Mutational analysis of an antibody Fv designed against a PRC-barrel protein

The target was a PRC-barrel domain-containing protein from unclassified Theionarchaea, and the sequence used may represent one domain of it. The modelled site spanned strands and loops that mixed charged and hydrophobic residues.

Target sequence: MKAKELMGRKVYDKDAIEIGKVSDLEIDVSSFTIQKIYIKSGMMSGHHVTPQDVDRIGDSLILKIAKGELKT

Starting Fv, comprising the heavy-chain (HC) and light-chain (LC) variable domains: VH: EVQLVESGGGLIQPGGSLRLSCAASGLTISKHAISWVRQAPGKGLEWVSVLTNLGSADYAGSVKGRFTISRDNSKNTLYLQMNSLRAEDTAVYYCARISLDFGMDVWGQGTTVTVSS VL: DIQMTQSPSSLSASVGDRVTITCRASQSIDKYLNWYQQKPGKAPKLLIYAASNLQSGVPSRFSGSGSGTDFTLTISSLQPEDFATYYCQQSYTFPPITFGPGTKVDIK

The two are predicted to dock like this:
Amino acid sequence: MKAKELMGRKVYDKDAIEIGKVSDLEIDVSSFTIQKIYIKSGMMSGHHVTPQDVDRIGDSLILKIAKGELKT
Amino acid sequence: EVQLVESGGGLIQPGGSLRLSCAASGLTISKHAISWVRQAPGKGLEWVSVLTNLGSADYAGSVKGRFTISRDNSKNTLYLQMNSLRAEDTAVYYCARISLDFGMDVWGQGTTVTVSS
Amino acid sequence: DIQMTQSPSSLSASVGDRVTITCRASQSIDKYLNWYQQKPGKAPKLLIYAASNLQSGVPSRFSGSGSGTDFTLTISSLQPEDFATYYCQQSYTFPPITFGPGTKVDIK
């Protein structure tokens, strides 16, 4: 899957709570690994998760964790 | 006690319109994903629509363009506006809370929609 | 969309029988399979979530197993109140979620 294809995908937590949409990826260029996945909901709110927080990826990203466990 | 109570079902002619309500108590409707699920007489369960906590709506292909899900947070009530009704829309309509990990644990009693000439 | 099938479509059984119902998904849904019981004129009731976890208040005679594409609901000793229709439902994708066509359990 190309990184561009993740952009704008809806993100749900394990309870079907909508978090937002994928807005950006933070990459460690020394290892070429994704460090953070940024999630935006509207203009003022933002969250990020790690790849380990993601349970499954399809038309949407579904997290292993609940919205209340997210870090900002 | 958490409850969902559907209302607004009835008999309507093909091409007509009807609005269903799902009144919630014991939960705040805007903090959950709430879905409409229908069941035609003698048939199985069919997912119809969902409204998320952020107000995003999604629909089954069979109803897309004809049905609109919405809510009124001040009344703690979810709605399903059904337009251009067809005989195949005849069903009991349930509202239910969704969790992807924990299933649909709260259901209403259902409201019956009959579309007949 | 993920297609769900159930087998058998109906069965007849006696009180005390061990009953097994199967559900199959058209693609792997990992563990994201739920089971519901529905009695005539009533809303569905959640029995099992995430393939094998018993919902609170559900009798221990109900159990679920499986992962991937093949899942089983088992009633170890059928009781009179267990005559109902049983539905599986996937929550691997969202939206949509998808139900199986149901399995009716009748009195023999």
């Amino acid at each position: 899957m190309k990184a561009k294809e993740l952009m704008g995908r809806k993100v749900y937590d394990k309870d079907a709570i909508e978090i937002g949409k994928v807005s950006d990826l933070e990459i460690d260029v020394s290892s070429f690994t994704i460090q953070k996945i940024y999630i935006k909901s509207g203009m003022m709110s933002g969250h990020h998760v790690t790849p380990q927080d993601v349970d499954r990826i399809g038309d949407s990203l579904i997290l292993k964790i609940a919205k209340g466990e997210l870090k900002t | 006690e958490v409850q969902l109570v559907e209302s607004g079902g009835g008999l309507i002619q093909p091409g007509g319109s009807l609005r269903l309500s799902c009144a919630a108590s014991g939960l705040t409707i805007s903090k959950h994903a709430i879905s409409w699920v229908r069941q035609a007489p003698g048939k199985g369960l069919e997912w119809v629509s969902v409204l998320t906590n952020l107000g995003s709506a999604d629909y089954a292909g069979s109803v897309k363009g004809r049905f609109t899900i919405s809510r009124d947070n001040s009344k703690n009530t979810l709605y399903l506006q059904m337009n251009s009704l067809r005989a195949e829309d005849t069903a009991v309509y349930y509202c239910a809370r969704i969790s992807l990990d924990f299933g649909m644990d709260v259901w209403g009693q259902g409201t019956t929609v009959t579309v007949s000439s | 969309d993920i297609q769900m099938t159930q087998s058998p479509s109906s069965l007849s059984a006696s009180v005390g029988d061990r009953v097994t119902i199967t559900c199959r998904a058209s693609q792997s849904i990992d563990k994201y399979l739920n089971w519901y019981q529905q009695k005539p004129g009533k809303a569905p009731k959640l029995l099992i979530y995430a393939a094998s976890n018993l919902q609170s208040g559900v009798p221990s005679r109900f159990s679920g197993s499986g992962s991937g594409t093949d899942f089983t609901l088992t009633i170890s000793s059928l009781q009179p109140e267990d005559f109902a229709t049983y539905y599986c439902q996937q929550s691997y994708t969202f939206p949509p979620i998808t139900f199986g066509p149901g399995t009716k359990v009748d009195i023999k």

All structures and outcomes here were computational predictions, not laboratory measurements. Numbering runs sequentially along each chain, and residues without an HC or LC label belong to the target.

In the starting model, CDR-H2 surrounded target E18, and HC D58 formed a salt bridge with K10. CDR-H3 lay along the K14–A16 loop and reached I62, while the light chain met Y12, A16, D55, R56 and S60. Each mutant was made from, and compared with, the best design so far, called the current lead.

The first mutant, HC T52I with HC I98N and LC Y32F, was predicted to destabilize the complex greatly. HC T52 had hydrogen-bonded to E18, and LC Y32 to D55 and R56, whereas HC I98 had only grazed D15 and A16. The mutant could not be placed reliably on the target. Removing two bonding hydroxyls was a plausible cause, but the mutations were not separated.

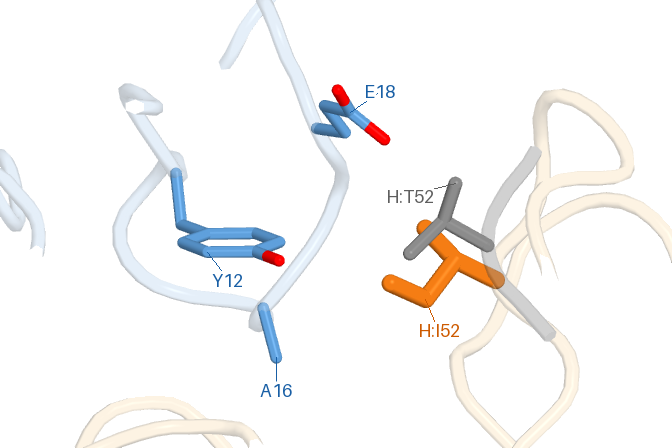
HC T52I is shown near target Y12, A16 and E18, with the old side chain gray, the new one orange and the target's residues blue. Only one of the repeated predictions is pictured each time, with dashes for its possible hydrogen bonds; only those that persist from model to model count as bonds in the text.

Combining HC T52A, LC F94S and LC P95E left predicted affinity about level. Alanine still touched E18 but could not hydrogen-bond to it. In CDR-L3, LC S94 gave up A16 and bonded to D59 and S60, while LC E95 gained a salt bridge with K10 but lay near the similarly charged D59. Gains and losses may have cancelled, and the starting design was retained.

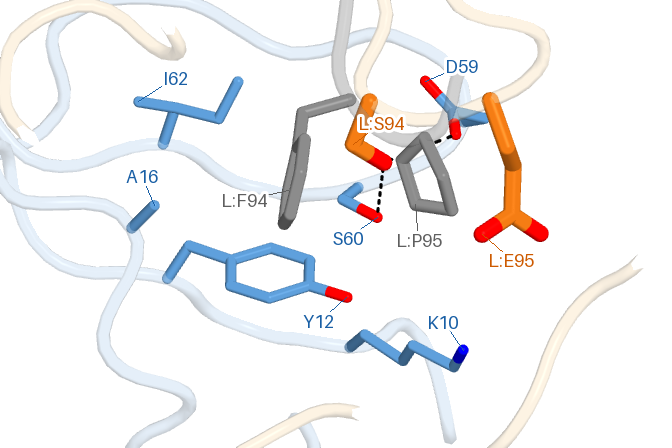
LC F94S and LC P95E are shown with target K10, Y12, D59 and S60.

The mutant carrying HC T52E and HC F102E underperformed in silico. No dependable binding geometry emerged. The original residues had sat beside E18 and D15, respectively, so the added carboxylates may have been repelled by these acids.

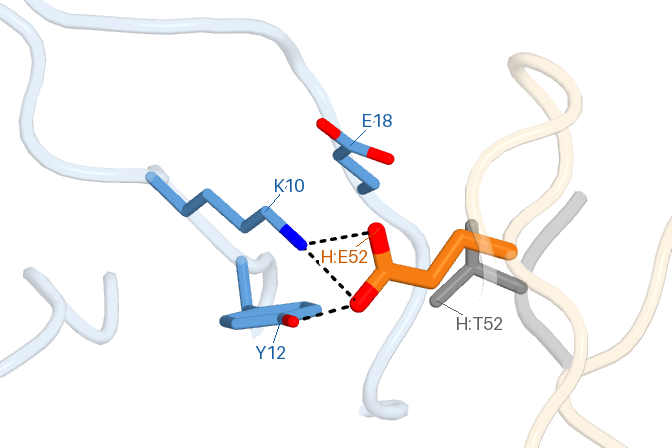
HC T52E is shown with target K10, Y12 and E18.

With HC T52S, HC F102Y and LC F94E together, predicted affinity rose. Serine preserved the hydrogen bond to E18 with less bulk. In CDR-H3, HC F102 had only skimmed the target, but tyrosine bonded to the D13 backbone and rested against K14, A16 and I62. LC E94 exchanged aromatic packing for bonds to the D59 and S60 backbone, close to the D59 charge. No single mutation could be credited, and all three entered the current lead.

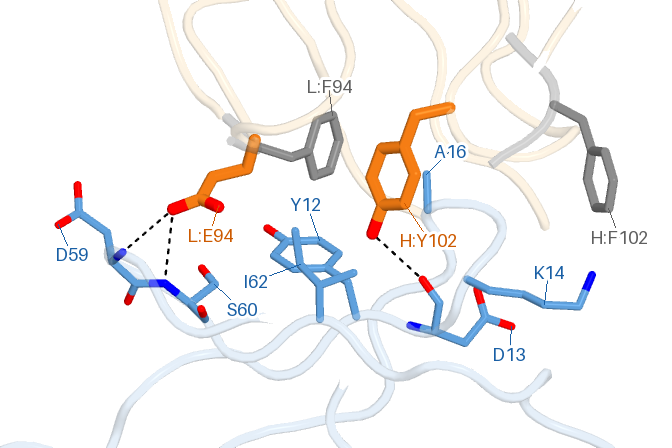
LC F94E and HC F102Y are shown with target Y12, D13, K14, A16, D59, S60 and I62.

HC S99G alone was predicted to be harmless, and it was not adopted. This CDR-H3 serine made only marginal contact with D15 in the current lead, so glycine had little to remove. The salt bridge between HC D58 and K10, lost in the preceding step, returned without evident benefit.

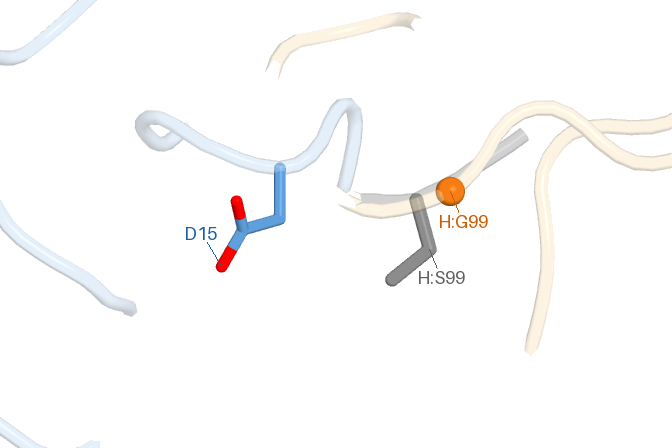
HC S99G is shown beside target D15.

HC L54Y was expected to give a much weaker binder. The CDR-H2 leucine had rested against E18, and with tyrosine the Fv had no convincing placement. A rigid aromatic ring may have fitted poorly there, although no contacts were available to confirm this.

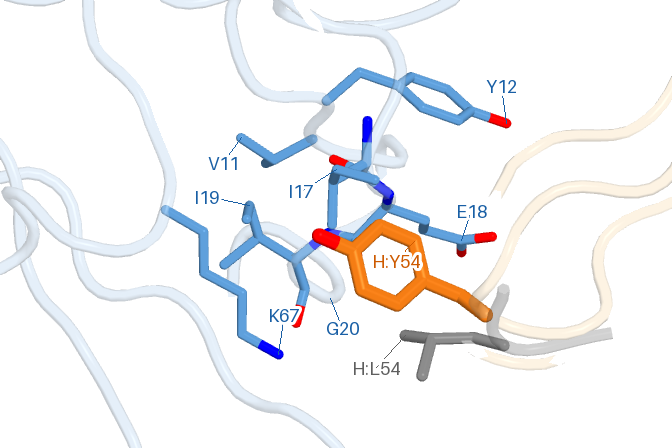
HC L54Y is overlaid on the earlier design's pose, near target I17, E18, I19 and G20.

Predicted affinity fell with HC S56N, also in CDR-H2. Both side chains hydrogen-bonded to E18, but serine lay against K10 whereas asparagine leaned on E18. The smaller residue perhaps fitted better between these two charged side chains.

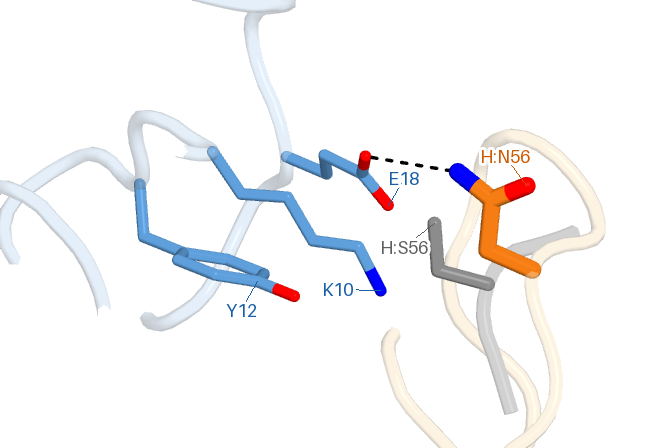
HC S56N is shown with target K10, Y12 and E18.

Pairing HC S99G with HC D101E was predicted to stabilize the complex, and both were carried forward. Like aspartate, the CDR-H3 glutamate bonded to D15 through its backbone while holding a negative charge near it. The HC D58 salt bridge with K10 returned, but it had also done so with HC S99G alone. The comparison pointed to the longer acid, alone or together with glycine, though the contacts did not explain the gain.

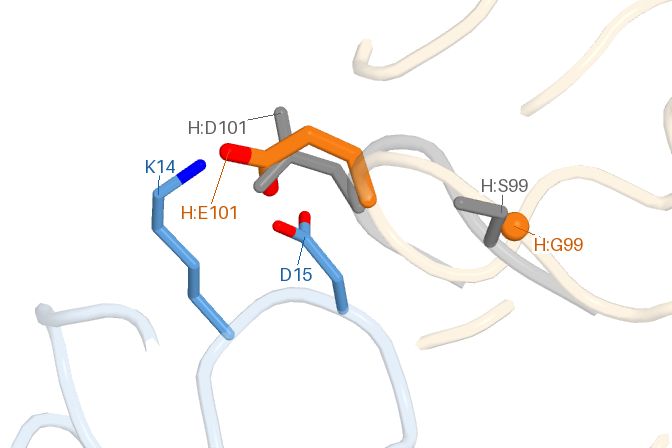
HC D101E and HC S99G are shown with target K14 and D15.

The double reversion HC S52T and HC G99S underperformed severely in silico. Threonine kept the hydrogen bond to E18 but lost the packing, while serine gained a bond to D15. Elsewhere, HC Y102 lost its bond to the D13 backbone and HC D58 its salt bridge. Slightly larger side chains may have shifted the loops enough to spoil more valuable contacts.

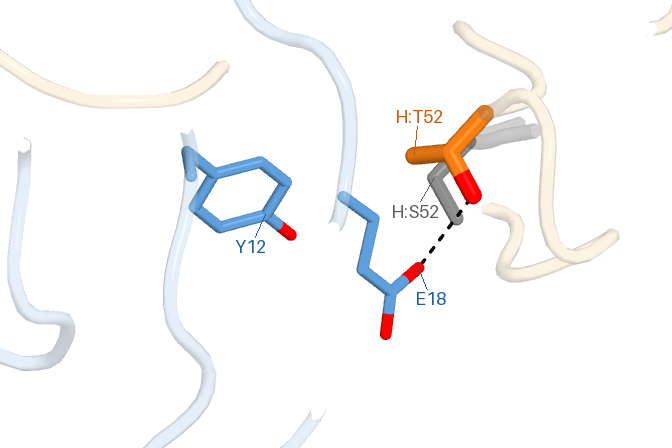
HC S52T is shown with target Y12 and E18.

When HC S52F was combined with HC L54T, predicted affinity fell sharply. Phenylalanine lay against Y12 and abandoned E18, although the new threonine supplied its own hydrogen bond to that glutamate. The K10 salt bridge disappeared and CDR-H3 rearranged its backbone bonds, consistent with a bulky ring displacing the interface.

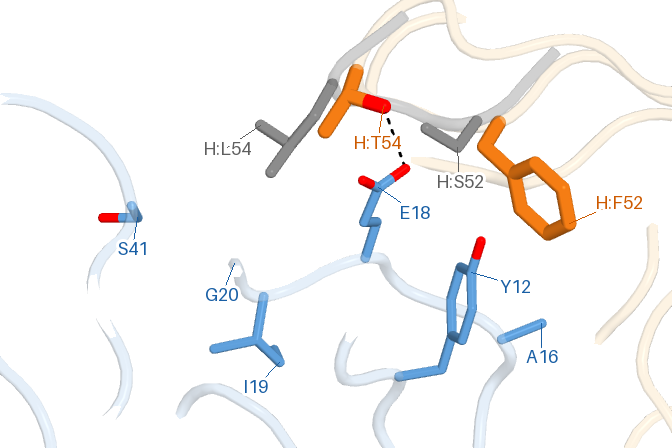
HC S52F and HC L54T are shown with target Y12, A16, E18 and I19.

On its own, HC Y102L was predicted to be very harmful. Leucine retained the hydrophobic contacts with A16 and I62 but lost those with K14 and D15, along with the hydrogen bond to the D13 backbone. This single mutation suggested that hydrophobicity was insufficient here, and that the reach of the ring, its hydroxyl or both mattered.

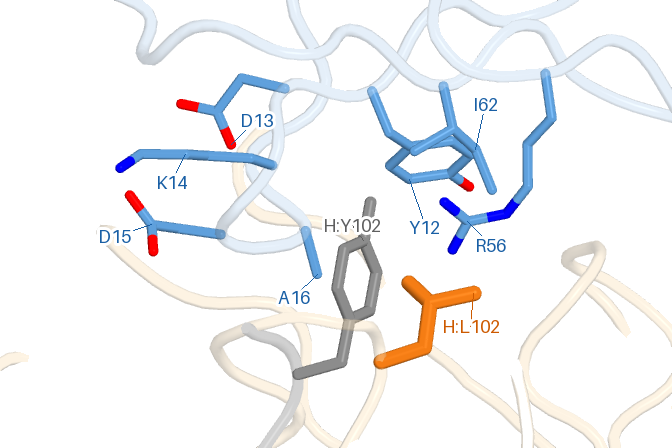
HC Y102L is shown with target D13, K14, D15, A16 and I62.

The reversion LC E94F outperformed the current lead in silico and replaced it. By this stage the glutamate merely rested against Y12. Phenylalanine kept that contact and restored a backbone hydrogen bond to S60, while the HC A57 backbone gained one to K10. An aromatic ring probably suited Y12 better than a carboxylate did, particularly with acidic D59 nearby. The glutamate may therefore have been a passenger in the earlier triple mutant.

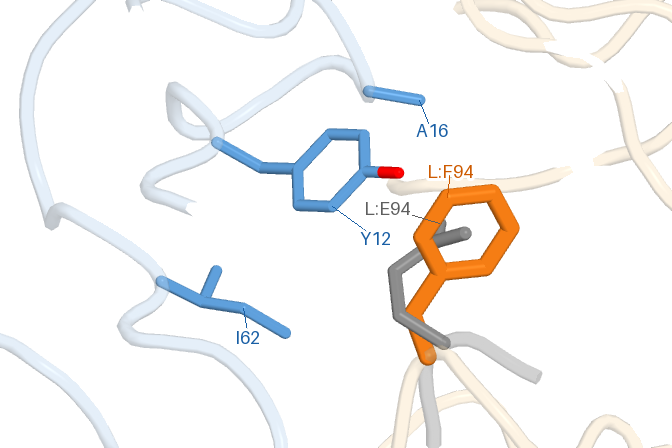
LC E94F is shown with target Y12, A16 and I62.

A mutant bearing HC I29L, HC S52T and HC G99S was expected to be a far weaker binder. HC position 29, in CDR-H1, had no persistent target contact with either residue. Threonine held E18 but lost Y12, and serine bonded to D15 and the K14 backbone, while HC S56 and HC A57 parted from K10. Once again, extra CDR-H3 hydrogen bonds accompanied this pair of reversions without apparently offsetting the losses elsewhere.

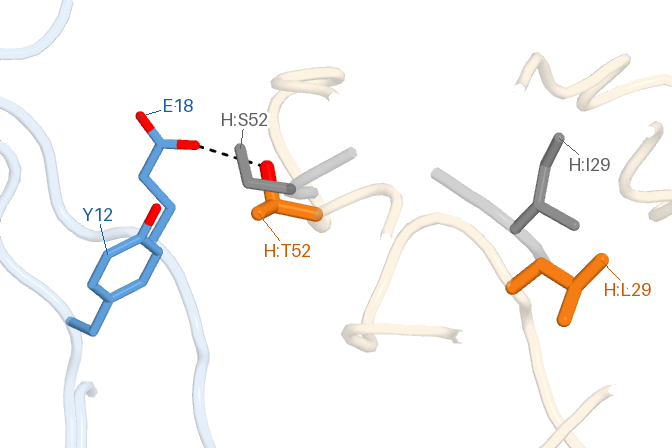
HC S52T and HC I29L are shown with target Y12 and E18.

Together, HC A33V in CDR-H1 and HC I98L in CDR-H3 were predicted to destabilize the complex. Valine brushed Y12 and E18 as well as A16, and leucine contacted A16 just as isoleucine had. These small differences offered no clear explanation.

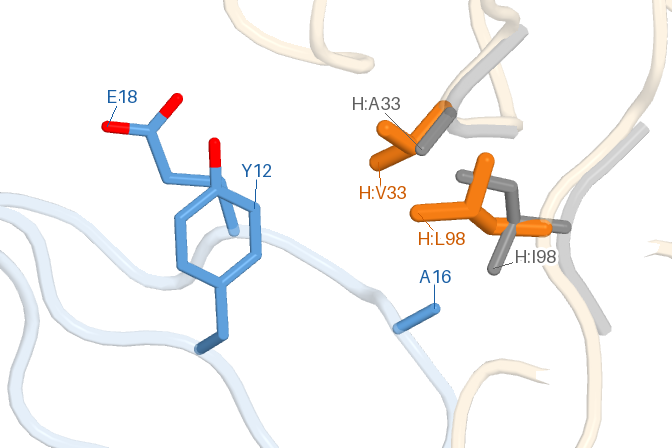
HC I98L and HC A33V are shown with target Y12, A16 and E18.

Introducing HC S52R, HC Y102I and LC Y92Q caused a steep fall in predicted affinity. The bound arrangement became too uncertain to interpret. The mutations removed a small hydrogen-bonding partner of E18, the tyrosine that engaged the D13–A16 loop, and a ring lying against R56. Any of these losses could have contributed.

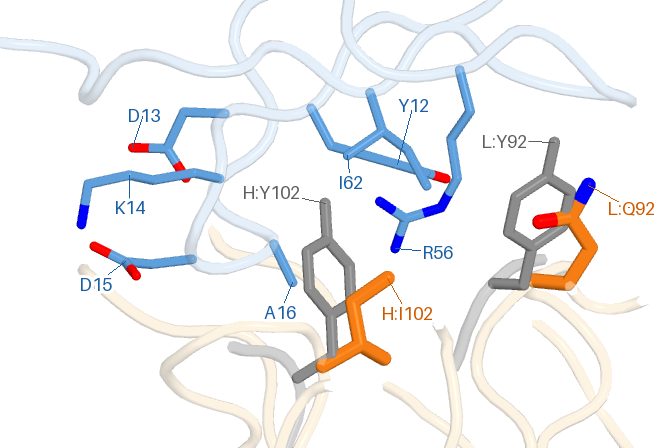
HC Y102I and LC Y92Q are shown with target D13, K14, D15, A16, R56 and I62.

HC D58H made little difference to predicted affinity and was not kept. Histidine replaced the K10 salt bridge with a hydrogen bond to Y12, and K10 bonded to HC S56 instead of the HC A57 backbone. The salt bridge thus appeared replaceable when other polar contacts formed.

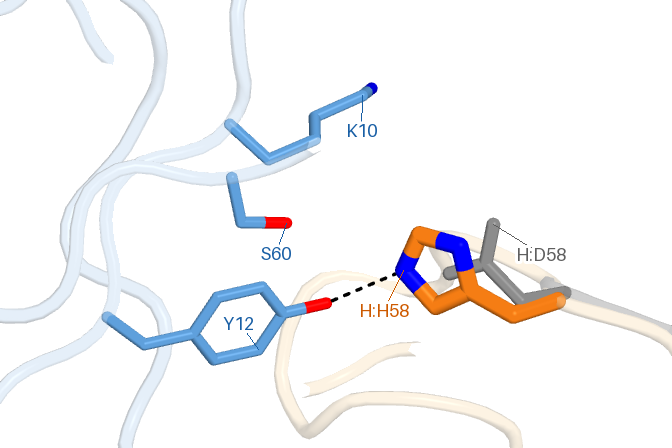
HC D58H is shown with target K10, Y12 and S60.

The HC L54R mutant performed about as well in silico as the current lead, which stayed in place. Arginine maintained contact with E18, extended to I19 and S41, and bonded to the S41 backbone, while HC A57 lost its bond to K10. Its flexible chain may have been accommodated where tyrosine was not, but the wider reach brought no net advantage.

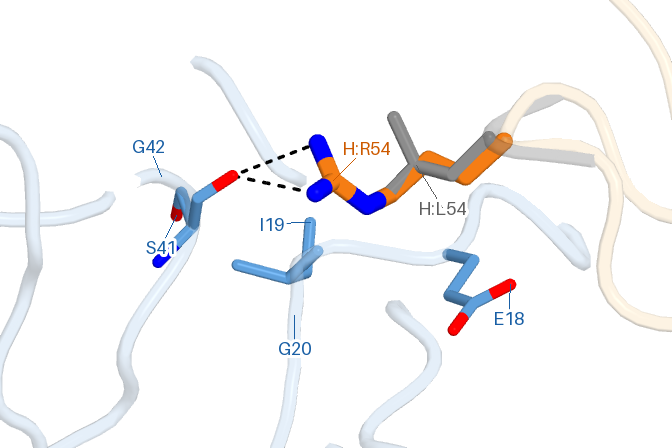
HC L54R is shown with target E18, I19 and S41.

HC S56Y with HC Y102W was predicted to be harmful. HC Y56 lay against E18 without the serine's hydrogen bond or its K10 contact. Tryptophan covered Y12, D15, A16 and I62 but bonded to the backbone of K14 instead of D13. Either enlargement may have disturbed a well-matched polar contact.

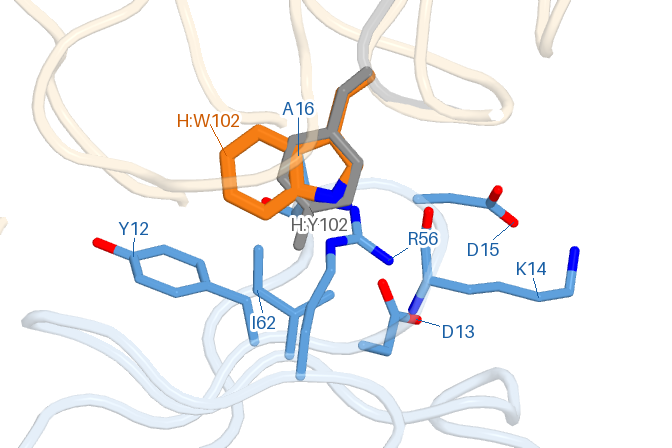
HC Y102W is shown with target Y12, D13, K14, D15, A16 and I62.

The best design overall was the one obtained with LC E94F. It carried HC T52S, HC S99G, HC D101E and HC F102Y, with the light chain back at its original sequence. Its interface was modelled with confidence, and it was expected to be a much stronger binder than the starting Fv.

Final sequence: VH: EVQLVESGGGLIQPGGSLRLSCAASGLTISKHAISWVRQAPGKGLEWVSVLSNLGSADYAGSVKGRFTISRDNSKNTLYLQMNSLRAEDTAVYYCARIGLEYGMDVWGQGTTVTVSS VL: DIQMTQSPSSLSASVGDRVTITCRASQSIDKYLNWYQQKPGKAPKLLIYAASNLQSGVPSRFSGSGSGTDFTLTISSLQPEDFATYYCQQSYTFPPITFGPGTKVDIK

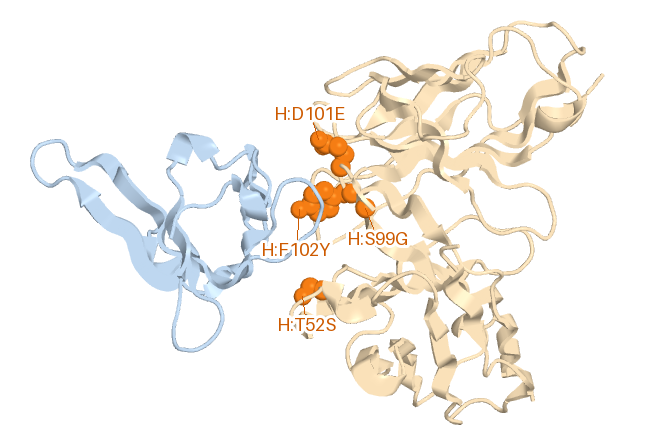
The whole final complex is shown with the target pale blue, the binder pale orange and the side chains that differ from the start as orange spheres.

Taken together, the predictions favored a binder that held E18 with small hydroxyl side chains and covered the neighboring surface with aromatic rings. The clearest support came from single mutations, which favored tyrosine at HC 102 against the D13–A16 loop and I62, phenylalanine at LC 94 against Y12, and serine at HC 56 between K10 and E18. Serine at HC 52, glycine at HC 99 and glutamate at HC 101 were preferred in combinations. HC N53 on I17 and E18, LC Y32 on D55 and R56, and LC S91 and LC Y92 on R56 completed the main contacts but were not tested individually. HC 54 accepted leucine or arginine, and HC 58 aspartate or histidine. The predictions argued against tyrosine at HC 54, larger residues at HC 56 and aliphatic replacements at HC 102, and every mutant with a bulky or charged residue at HC 52 underperformed. Added hydrogen bonds were no guarantee of a predicted gain when established contacts were lost.